# Mutating an antibody Fv against a DUF123 protein

A loop tryptophan, set between an arginine and a histidine, was the most distinctive residue of the site on the target, a DUF123 domain-containing protein from Alphaproteobacteria.

Target sequence: MARPQFHSCADEIPALGGAYLLLLRLQRSLRPDLKAFANLRLMPGWYVYCGSAYGPGGMRARLKRHLAPQKAPRWHVDHLSLAASTRIAVPVPGGSECTLFAALSSAPDFSIPAPGFGSSDCRRCASHLLLFRTVS

Starting Fv: VH: QVKLVESGGGVVQPGRSLRLSCEASGFTISDHQMHWVRQAPGKGLEWVAVIRYNSGKKYYADSVKGRFTISRDNSKNTVFMQMDSLRAEDTAVYYCHRLDFEEEDDGSYWGQGTLVTVSS VL: DIQMTQSPSTLSASVGDRVTITCRASQFIADELAWYQQKPGKAPKLLIYKASTLESGVPSRFSGSGSETHFTLTISSLQPDDVATYYCQEYFLTKTTFGQGTKVEIK

Computed backbone of the complex, before any changes:
């Protein structure tokens, strides 16, 4: 992977097709209002969401939406990004969200807190959401 | 087949109340965001209210906040709007509207509308 | 709240003409915009969603484009059946907003 660029604002993100990481800090536990995850509680911590944007407006449009502080929640991850105290986007031009997920999930630093989360657009990944494991 | 049928419209004097109903078939209303949208005679579409799925959180246009109440009865698969303290400017056709542009549901569905006329 | 400014208010064109209707949002709405056709006495009919996705059963002469704040609906060759009022709708916020409408007429 090329040098990652971290963005808290989407204006400088290229409007190219690609994948991305969305880094989300939860300071309080969250029970997302999702039918598919009625019993889910996400504990405070840093989360990484793997996604892609190959449609109109590319990564810039998608990431501008994810970084927006107000929006109608449409995707699973919207419930997290609306509750997050910090939102950081990492664009990966020309990339694949499943490749990013596979790479990160193979590292011992990450766990899968919610199998099936955010993977309704993908048939190959167990999840698109990772929790960064804290080391005490 | 998704179907929405509104009822409860009529002619009323200012300051009175009406209750609108929207009976849904072909889907479970608690799984979807359900809206009311109105259209005054010869005018454009104006969003009025929404009730969200699961949590049942409710949002209103400023023009009706405090006077109108959206609700639902899941056992009857029906959405309601209680309209209190009606004004002449509330005269409109009221549409029940299901708006789904979420992960696995794409669609926008409308009932036939029910006319509310507020006049002295 | 978001304001949707639609232009023109009224459009008169000949059968076969290319017709373009624009909608501008007062803030970023991504691609979360729908276009509707409404004929007198009828409920609105969905034409396009996600700015550019054509609804099933809608004629291919209809197309949509744009993102962020500027959006267009195009009818490539106007037909008599297309005489109607057209509305855009943003669904970026939970409090959805409609444009004021564009009435399309045949000369």

Every structure and every verdict on binding here came from computation, not measurement. Binder residues are marked VH or VL and numbered sequentially along each chain, not by an antibody scheme. Each mutant was compared with the template, the best design up to that point.

## VL S52T and VL L93I

VL Ser52 in CDR-L2 grazed target Pro56, and VL Leu93 in CDR-L3 rested against target Gln70. Together the mutations reduced predicted binding, and neither was kept. The mutant could not be placed reliably on the target, so no contacts explained the loss.

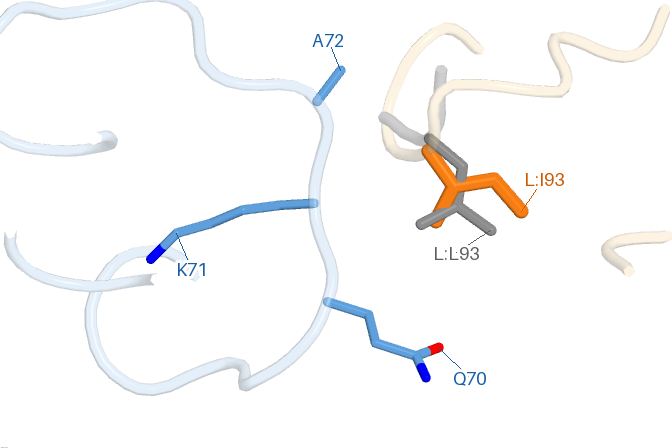
VL L93I is shown near target Gln70, Lys71 and Ala72, with the old side chain gray, the new one orange and the target residues blue. Each close-up shows one of several predicted models, with close polar atoms joined by dashes; only those that persist from model to model count as bonds in the text.

## VL E32Y and VL F92I

VL Glu32 in CDR-L1 formed salt bridges with target Arg65 and Arg74. VL Phe92 in CDR-L3 lay against target Arg65 and Lys71 and shared a backbone hydrogen bond with Ala72. The pair was expected to hurt badly and was dropped. No dependable model of the complex emerged. Losing the charge, the aromatic face or both may have been responsible.

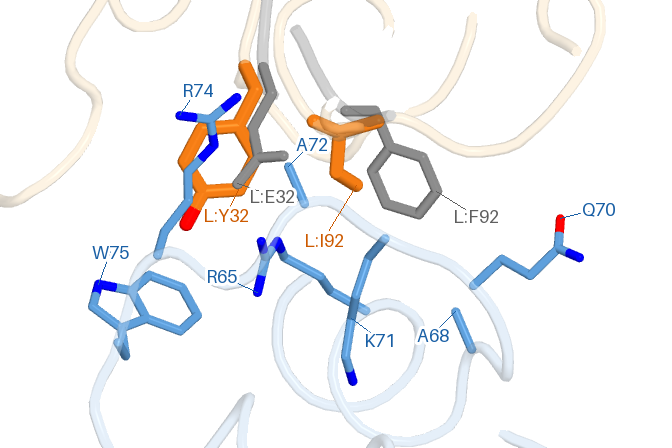
VL E32Y and F92I are overlaid on the template's pose near target Arg65, Lys71, Ala72 and Arg74.

## VH Q33Y and VL L93T

VH Gln33 in CDR-H1 had no consistent target contact, while VL Leu93 touched target Gln70. Predicted binding was greatly improved, and this mutant became the template.

VH Tyr33 hydrogen-bonded to the backbone of target Pro73 and leaned on Arg74, whereas VL Thr93 only brushed target Ala72 and Arg74. VH Tyr53 gained hydrogen bonds to the target's Pro73 backbone and His79. VH Arg52 left target Pro73, and VL Glu32 lost its bridge to target Arg74. Two tyrosines anchoring this region plausibly outweighed those losses, although this mutant alone could not separate the mutations.

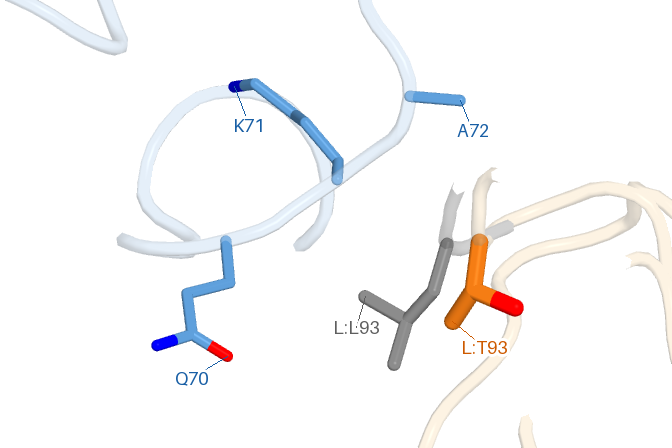
VL L93T is shown beside target Gln70, Lys71 and Ala72.

## VH L99E

VH Leu99 in CDR-H3 just reached target Arg74. Glutamate left predicted binding essentially unchanged and was not adopted. It formed a salt bridge with that arginine, but VH Tyr33 stopped packing there, so one contact may simply have replaced another.

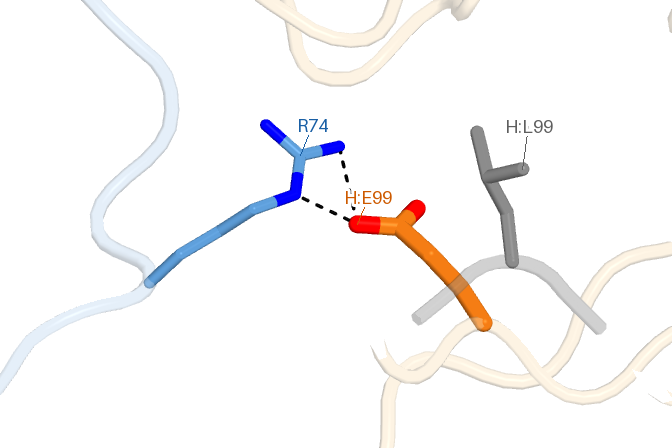
VH L99E is shown with target Arg74.

## VH I29V

VH Ile29 in CDR-H1 made no lasting contact with the target. Shortening it to valine was expected to help, and the mutation entered the template. Valine made no lasting contact either, leaving the gain unexplained, though an effect on loop shape was possible.

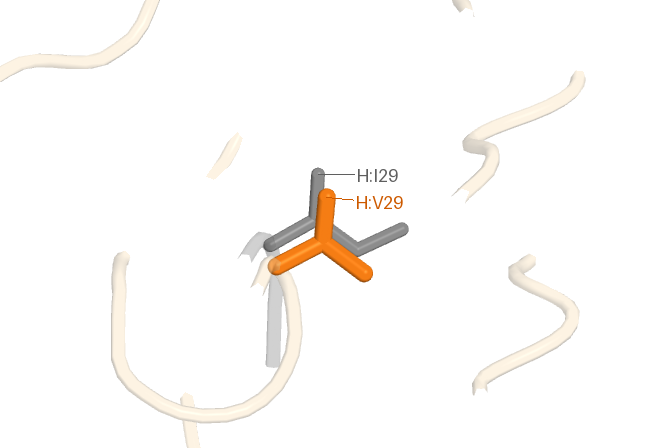
VH I29V is shown with no target residue close enough to draw.

## VH N54G and VL E32D

VH Asn54 in CDR-H2 hydrogen-bonded to the backbone of target Asp33 and touched Lys35. VL Glu32 both packed against and paired with target Arg65. Predicted binding was reduced, so the template stood. VH Gly54 scarcely reached target Asp33, and VL Asp32 kept the salt bridge without the packing. Either shortening could have cost more than the contacts gained elsewhere, with target Tyr49 and Pro56, returned.

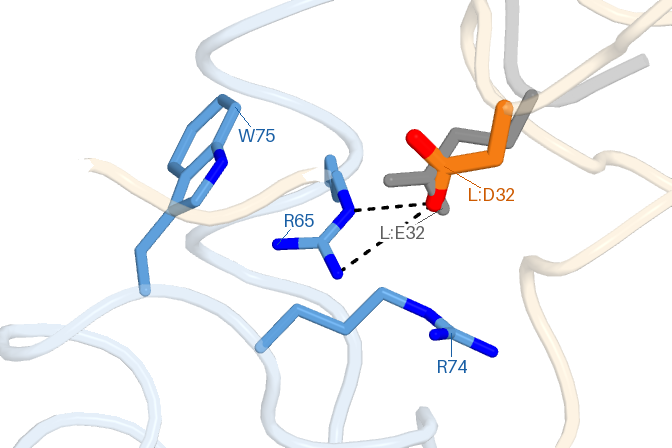
VL E32D is shown among target Arg65, Arg74 and Trp75.

## VH R52S

In this template, VH Arg52 in CDR-H2 formed a salt bridge with target Asp33. Serine sharply reduced predicted binding and was rejected. It still hydrogen-bonded to that aspartate, but VH Tyr33 and Tyr53 lost their bonds to the target Pro73 backbone, and VH Tyr53 its bond to target His79. The arginine probably helped position the tyrosines as well as supplying charge.

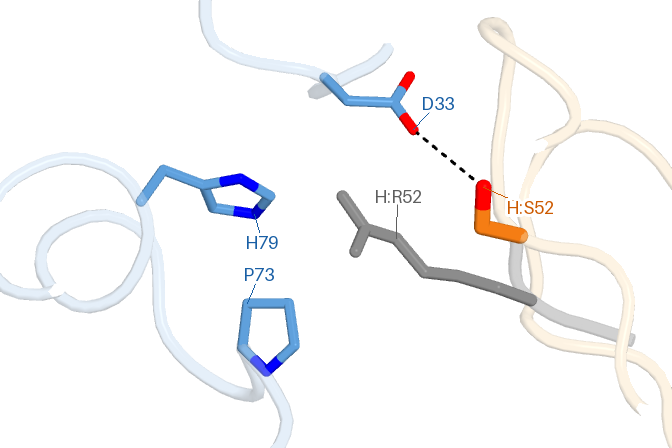
VH R52S is shown with target Asp33, Pro73 and His79.

## VL E32Q

VL Glu32 lay along target Arg65 in a salt bridge. With glutamine, predicted binding was about the same, and the template kept glutamate. VL Gln32 preserved the packing and hydrogen-bonded to the arginine, suggesting that reach and polarity mattered more here than charge.

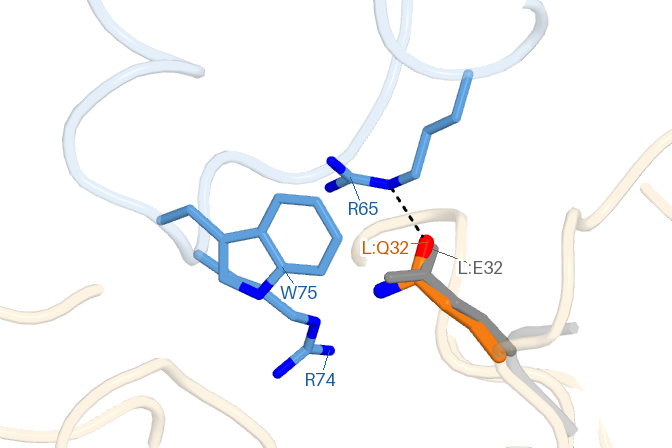
VL E32Q is shown near target Arg65, Arg74 and Trp75.

## VH R52Y and VL F92S

VH Arg52 paired with target Asp33, while VL Phe92 contacted target Lys71 and the Ala72 backbone. Replacing both was expected to hurt severely, and the mutant was discarded. Its placement on the target was too uncertain to read contacts from. Both positions had figured in earlier large losses, so neither could be singled out.

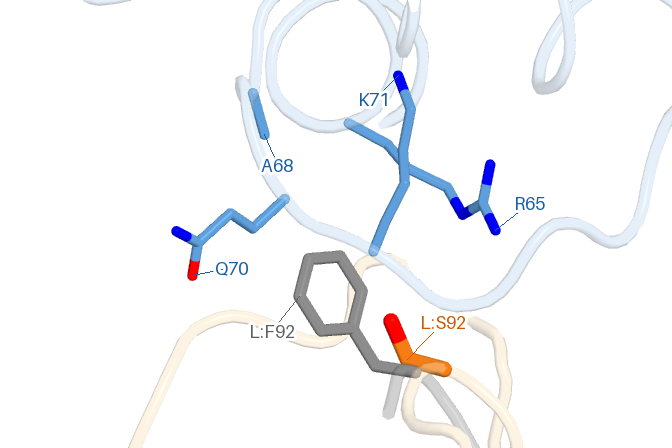
VL F92S is shown with target Arg65, Ala68, Gln70 and Lys71.

## VL T93R

VL Thr93 lightly touched target Ala72 and Arg74. Arginine made no appreciable difference to predicted binding and was not retained. It packed against and hydrogen-bonded to target Gln70, while VH Glu104 came near the like-charged target Asp121. The new contact may have been worth little, or been offset by repulsion.

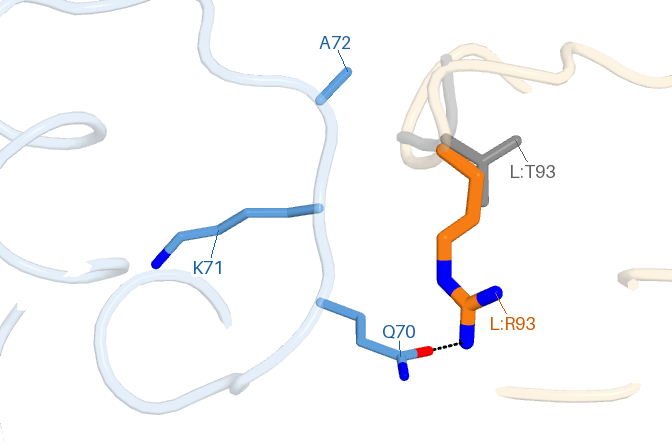
VL T93R is shown beside target Gln70, Lys71 and Ala72.

## VL Y91D

VL Tyr91 in CDR-L3 pressed against target Arg74 and hydrogen-bonded to it through its own backbone. Aspartate reduced predicted binding, so tyrosine stayed. The backbone bond survived and a salt bridge replaced the packing, with VH Glu104 again close to target Asp121. A ring against this arginine seemed more valuable than an opposite charge.

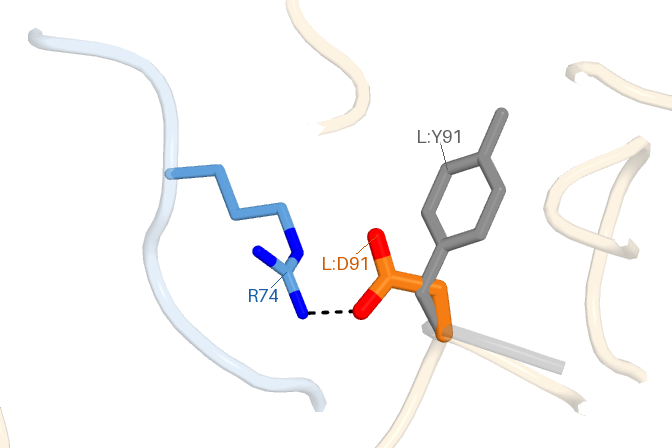
VL Y91D is shown with target Arg74.

## VH Y53L

VH Tyr53 in CDR-H2 hydrogen-bonded to the target's Pro73 backbone and to His79, on which it also rested. Predicted binding was greatly reduced by leucine, which was set aside. It lay against target Asp33 instead, and VH Asn54 lost its bond to that residue's backbone. The likely cause was leucine's lack of a ring and hydroxyl to reproduce the tyrosine's contacts.

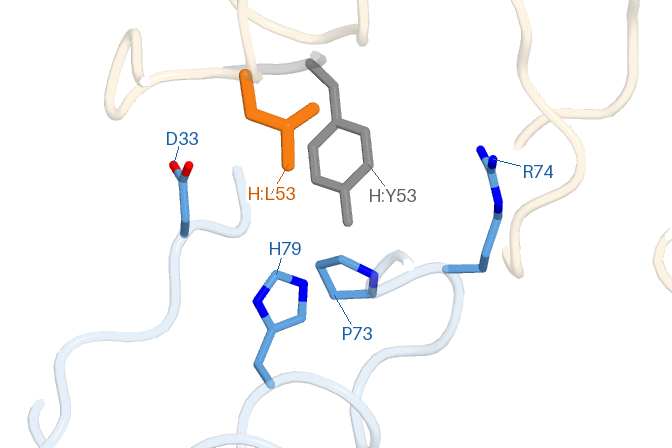
VH Y53L is shown among target Asp33, Pro73, Arg74 and His79.

## VH R52K and VL T96Y

VH Arg52 bridged to target Asp33, and VL Thr96 in CDR-L3 skimmed target Arg74. This combination was expected to hurt a great deal and went no further. Neither new side chain held a target contact, and VH Tyr33 and Tyr53 lost their bonds to target Pro73. The resemblance to VH R52S suggested that lysine could not stand in for arginine, although VL T96Y may have contributed.

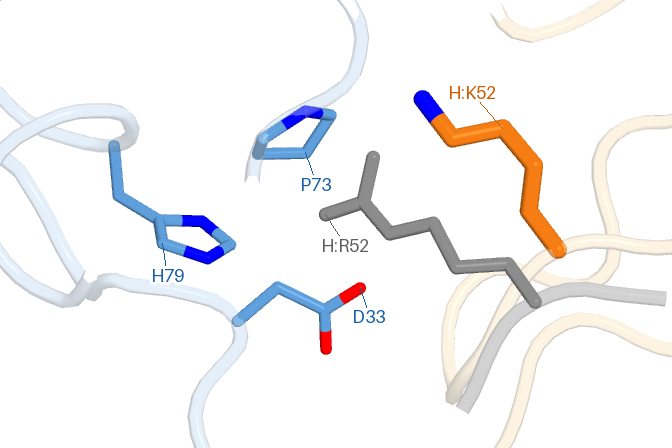
VH R52K is shown near target Asp33, Pro73 and His79.

## VH E103Y

VH Glu103 in CDR-H3 sat against target Trp75. Predicted binding was effectively unchanged with tyrosine, and the template was left alone. The ring kept that contact, added target Asp121 and hydrogen-bonded to target Tyr49, while VH Asn54 rearranged its hold on target Asp33. The position apparently accepted either side chain.

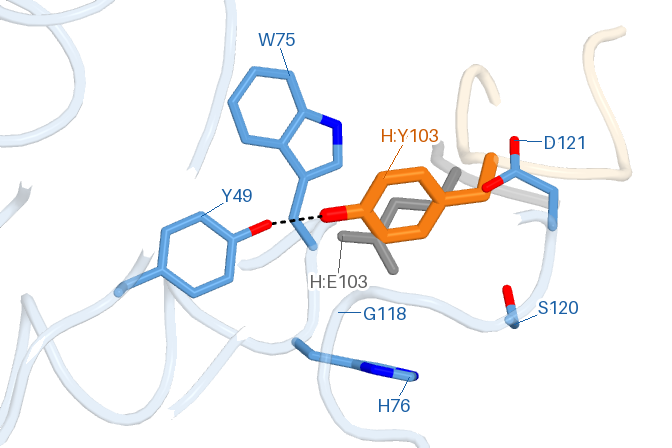
VH E103Y is shown with target Tyr49, Trp75, His76 and Asp121.

## VL T93L

This mutation returned VL Thr93, in glancing contact with target Ala72 and Arg74, to the original leucine. Predicted binding held level, and threonine remained. Leucine regained target Gln70, while VH Glu103 approached the like-charged target Asp121. The neutral reversal pointed to VH Q33Y as the source of the earlier large gain.

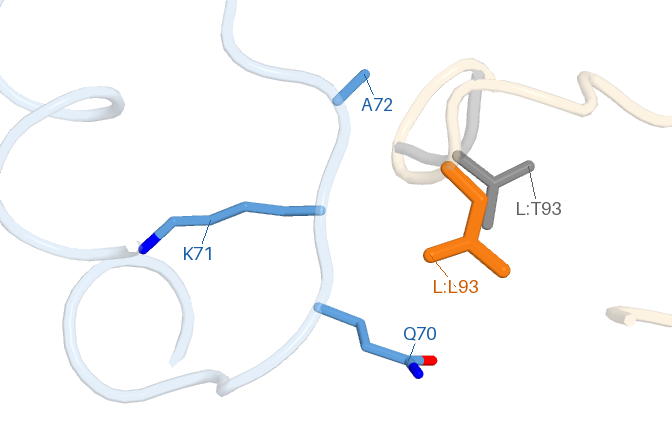
VL T93L is shown beside target Gln70, Lys71 and Ala72.

## VL D31F

VL Asp31 in CDR-L1 made only marginal contact with target Pro56. Phenylalanine improved predicted binding and was carried forward. Its ring settled against target Pro56, Arg62 and Trp75, while VL Phe28 reached target Ala61 and VL Ala51 reached target Pro56. It probably covered nonpolar surface that the short, charged aspartate had left unused.

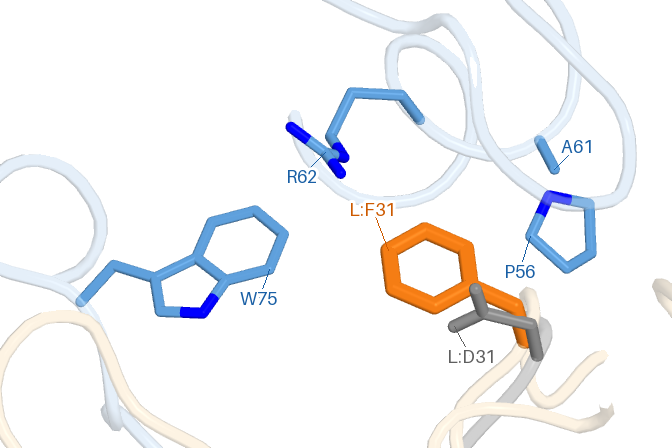
VL D31F is shown among target Pro56, Ala61, Arg62 and Trp75.

## VL A30Y

Next along CDR-L1, VL Ala30 touched target Arg65. Tyrosine there was expected to hurt and was not kept. It contacted target Ala61, Arg62, Arg65 and Trp75, with a hydrogen bond to Arg62. However, VL Phe31 lost target Arg62 and VH Glu103 lost target His76, so the added bulk seemed to displace established contacts.

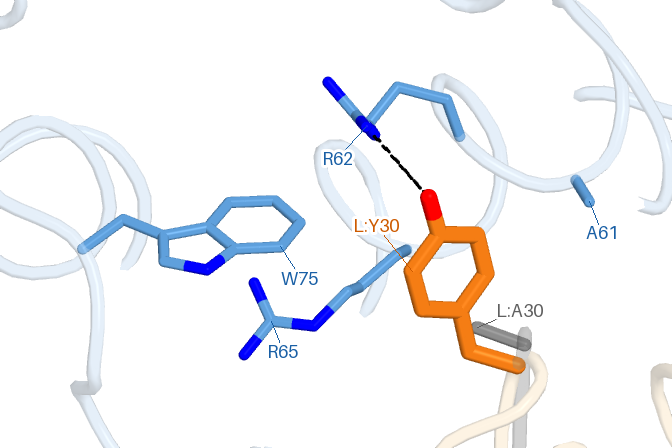
VL A30Y is shown with target Ala61, Arg62, Arg65 and Trp75.

## VH I29V, VH Q33Y, VL D31F and VL L93T together

The best design was the VL D31F mutant, which carried these four mutations. Its predicted binding was greatly improved over the start, and its interface was modelled with confidence.

Final Fv: VH: QVKLVESGGGVVQPGRSLRLSCEASGFTVSDHYMHWVRQAPGKGLEWVAVIRYNSGKKYYADSVKGRFTISRDNSKNTVFMQMDSLRAEDTAVYYCHRLDFEEEDDGSYWGQGTLVTVSS VL: DIQMTQSPSTLSASVGDRVTITCRASQFIAFELAWYQQKPGKAPKLLIYKASTLESGVPSRFSGSGSETHFTLTISSLQPDDVATYYCQEYFTTKTTFGQGTKVEIK

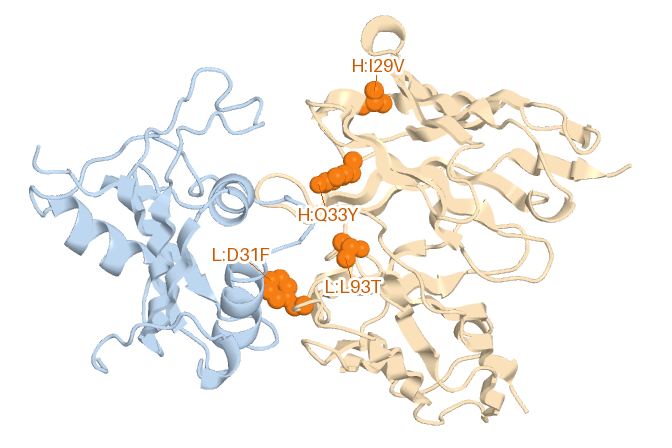
The final complex is shown with the target pale blue, the binder pale orange and the side chains that differ from the start as orange spheres.

On VH, the predictions favored tyrosines at 33 and 53 bonding to the target Pro73 backbone, with their rings against target Arg74 and His79. They also favored arginine at VH 52, paired with target Asp33. Every mutant that replaced VH Arg52 or Tyr53 fared far worse.

On VL, they favored phenylalanine at 31 over target Pro56, Arg62 and Trp75, a small neighbor at VL 30, glutamate or glutamine at VL 32 along target Arg65, and tyrosine at VL 91 against target Arg74. VL Phe92 and VH Asn54 looked worth keeping, though neither was mutated alone. VL 93, VH 99 and VH 103 tolerated the single mutations tried.

The changes to avoid were disturbing the VH tyrosine network, adding bulk at VL 30 and trading a packed ring for a charge. Although the site was rich in basic residues, neither added salt bridge to target Arg74 improved predicted binding.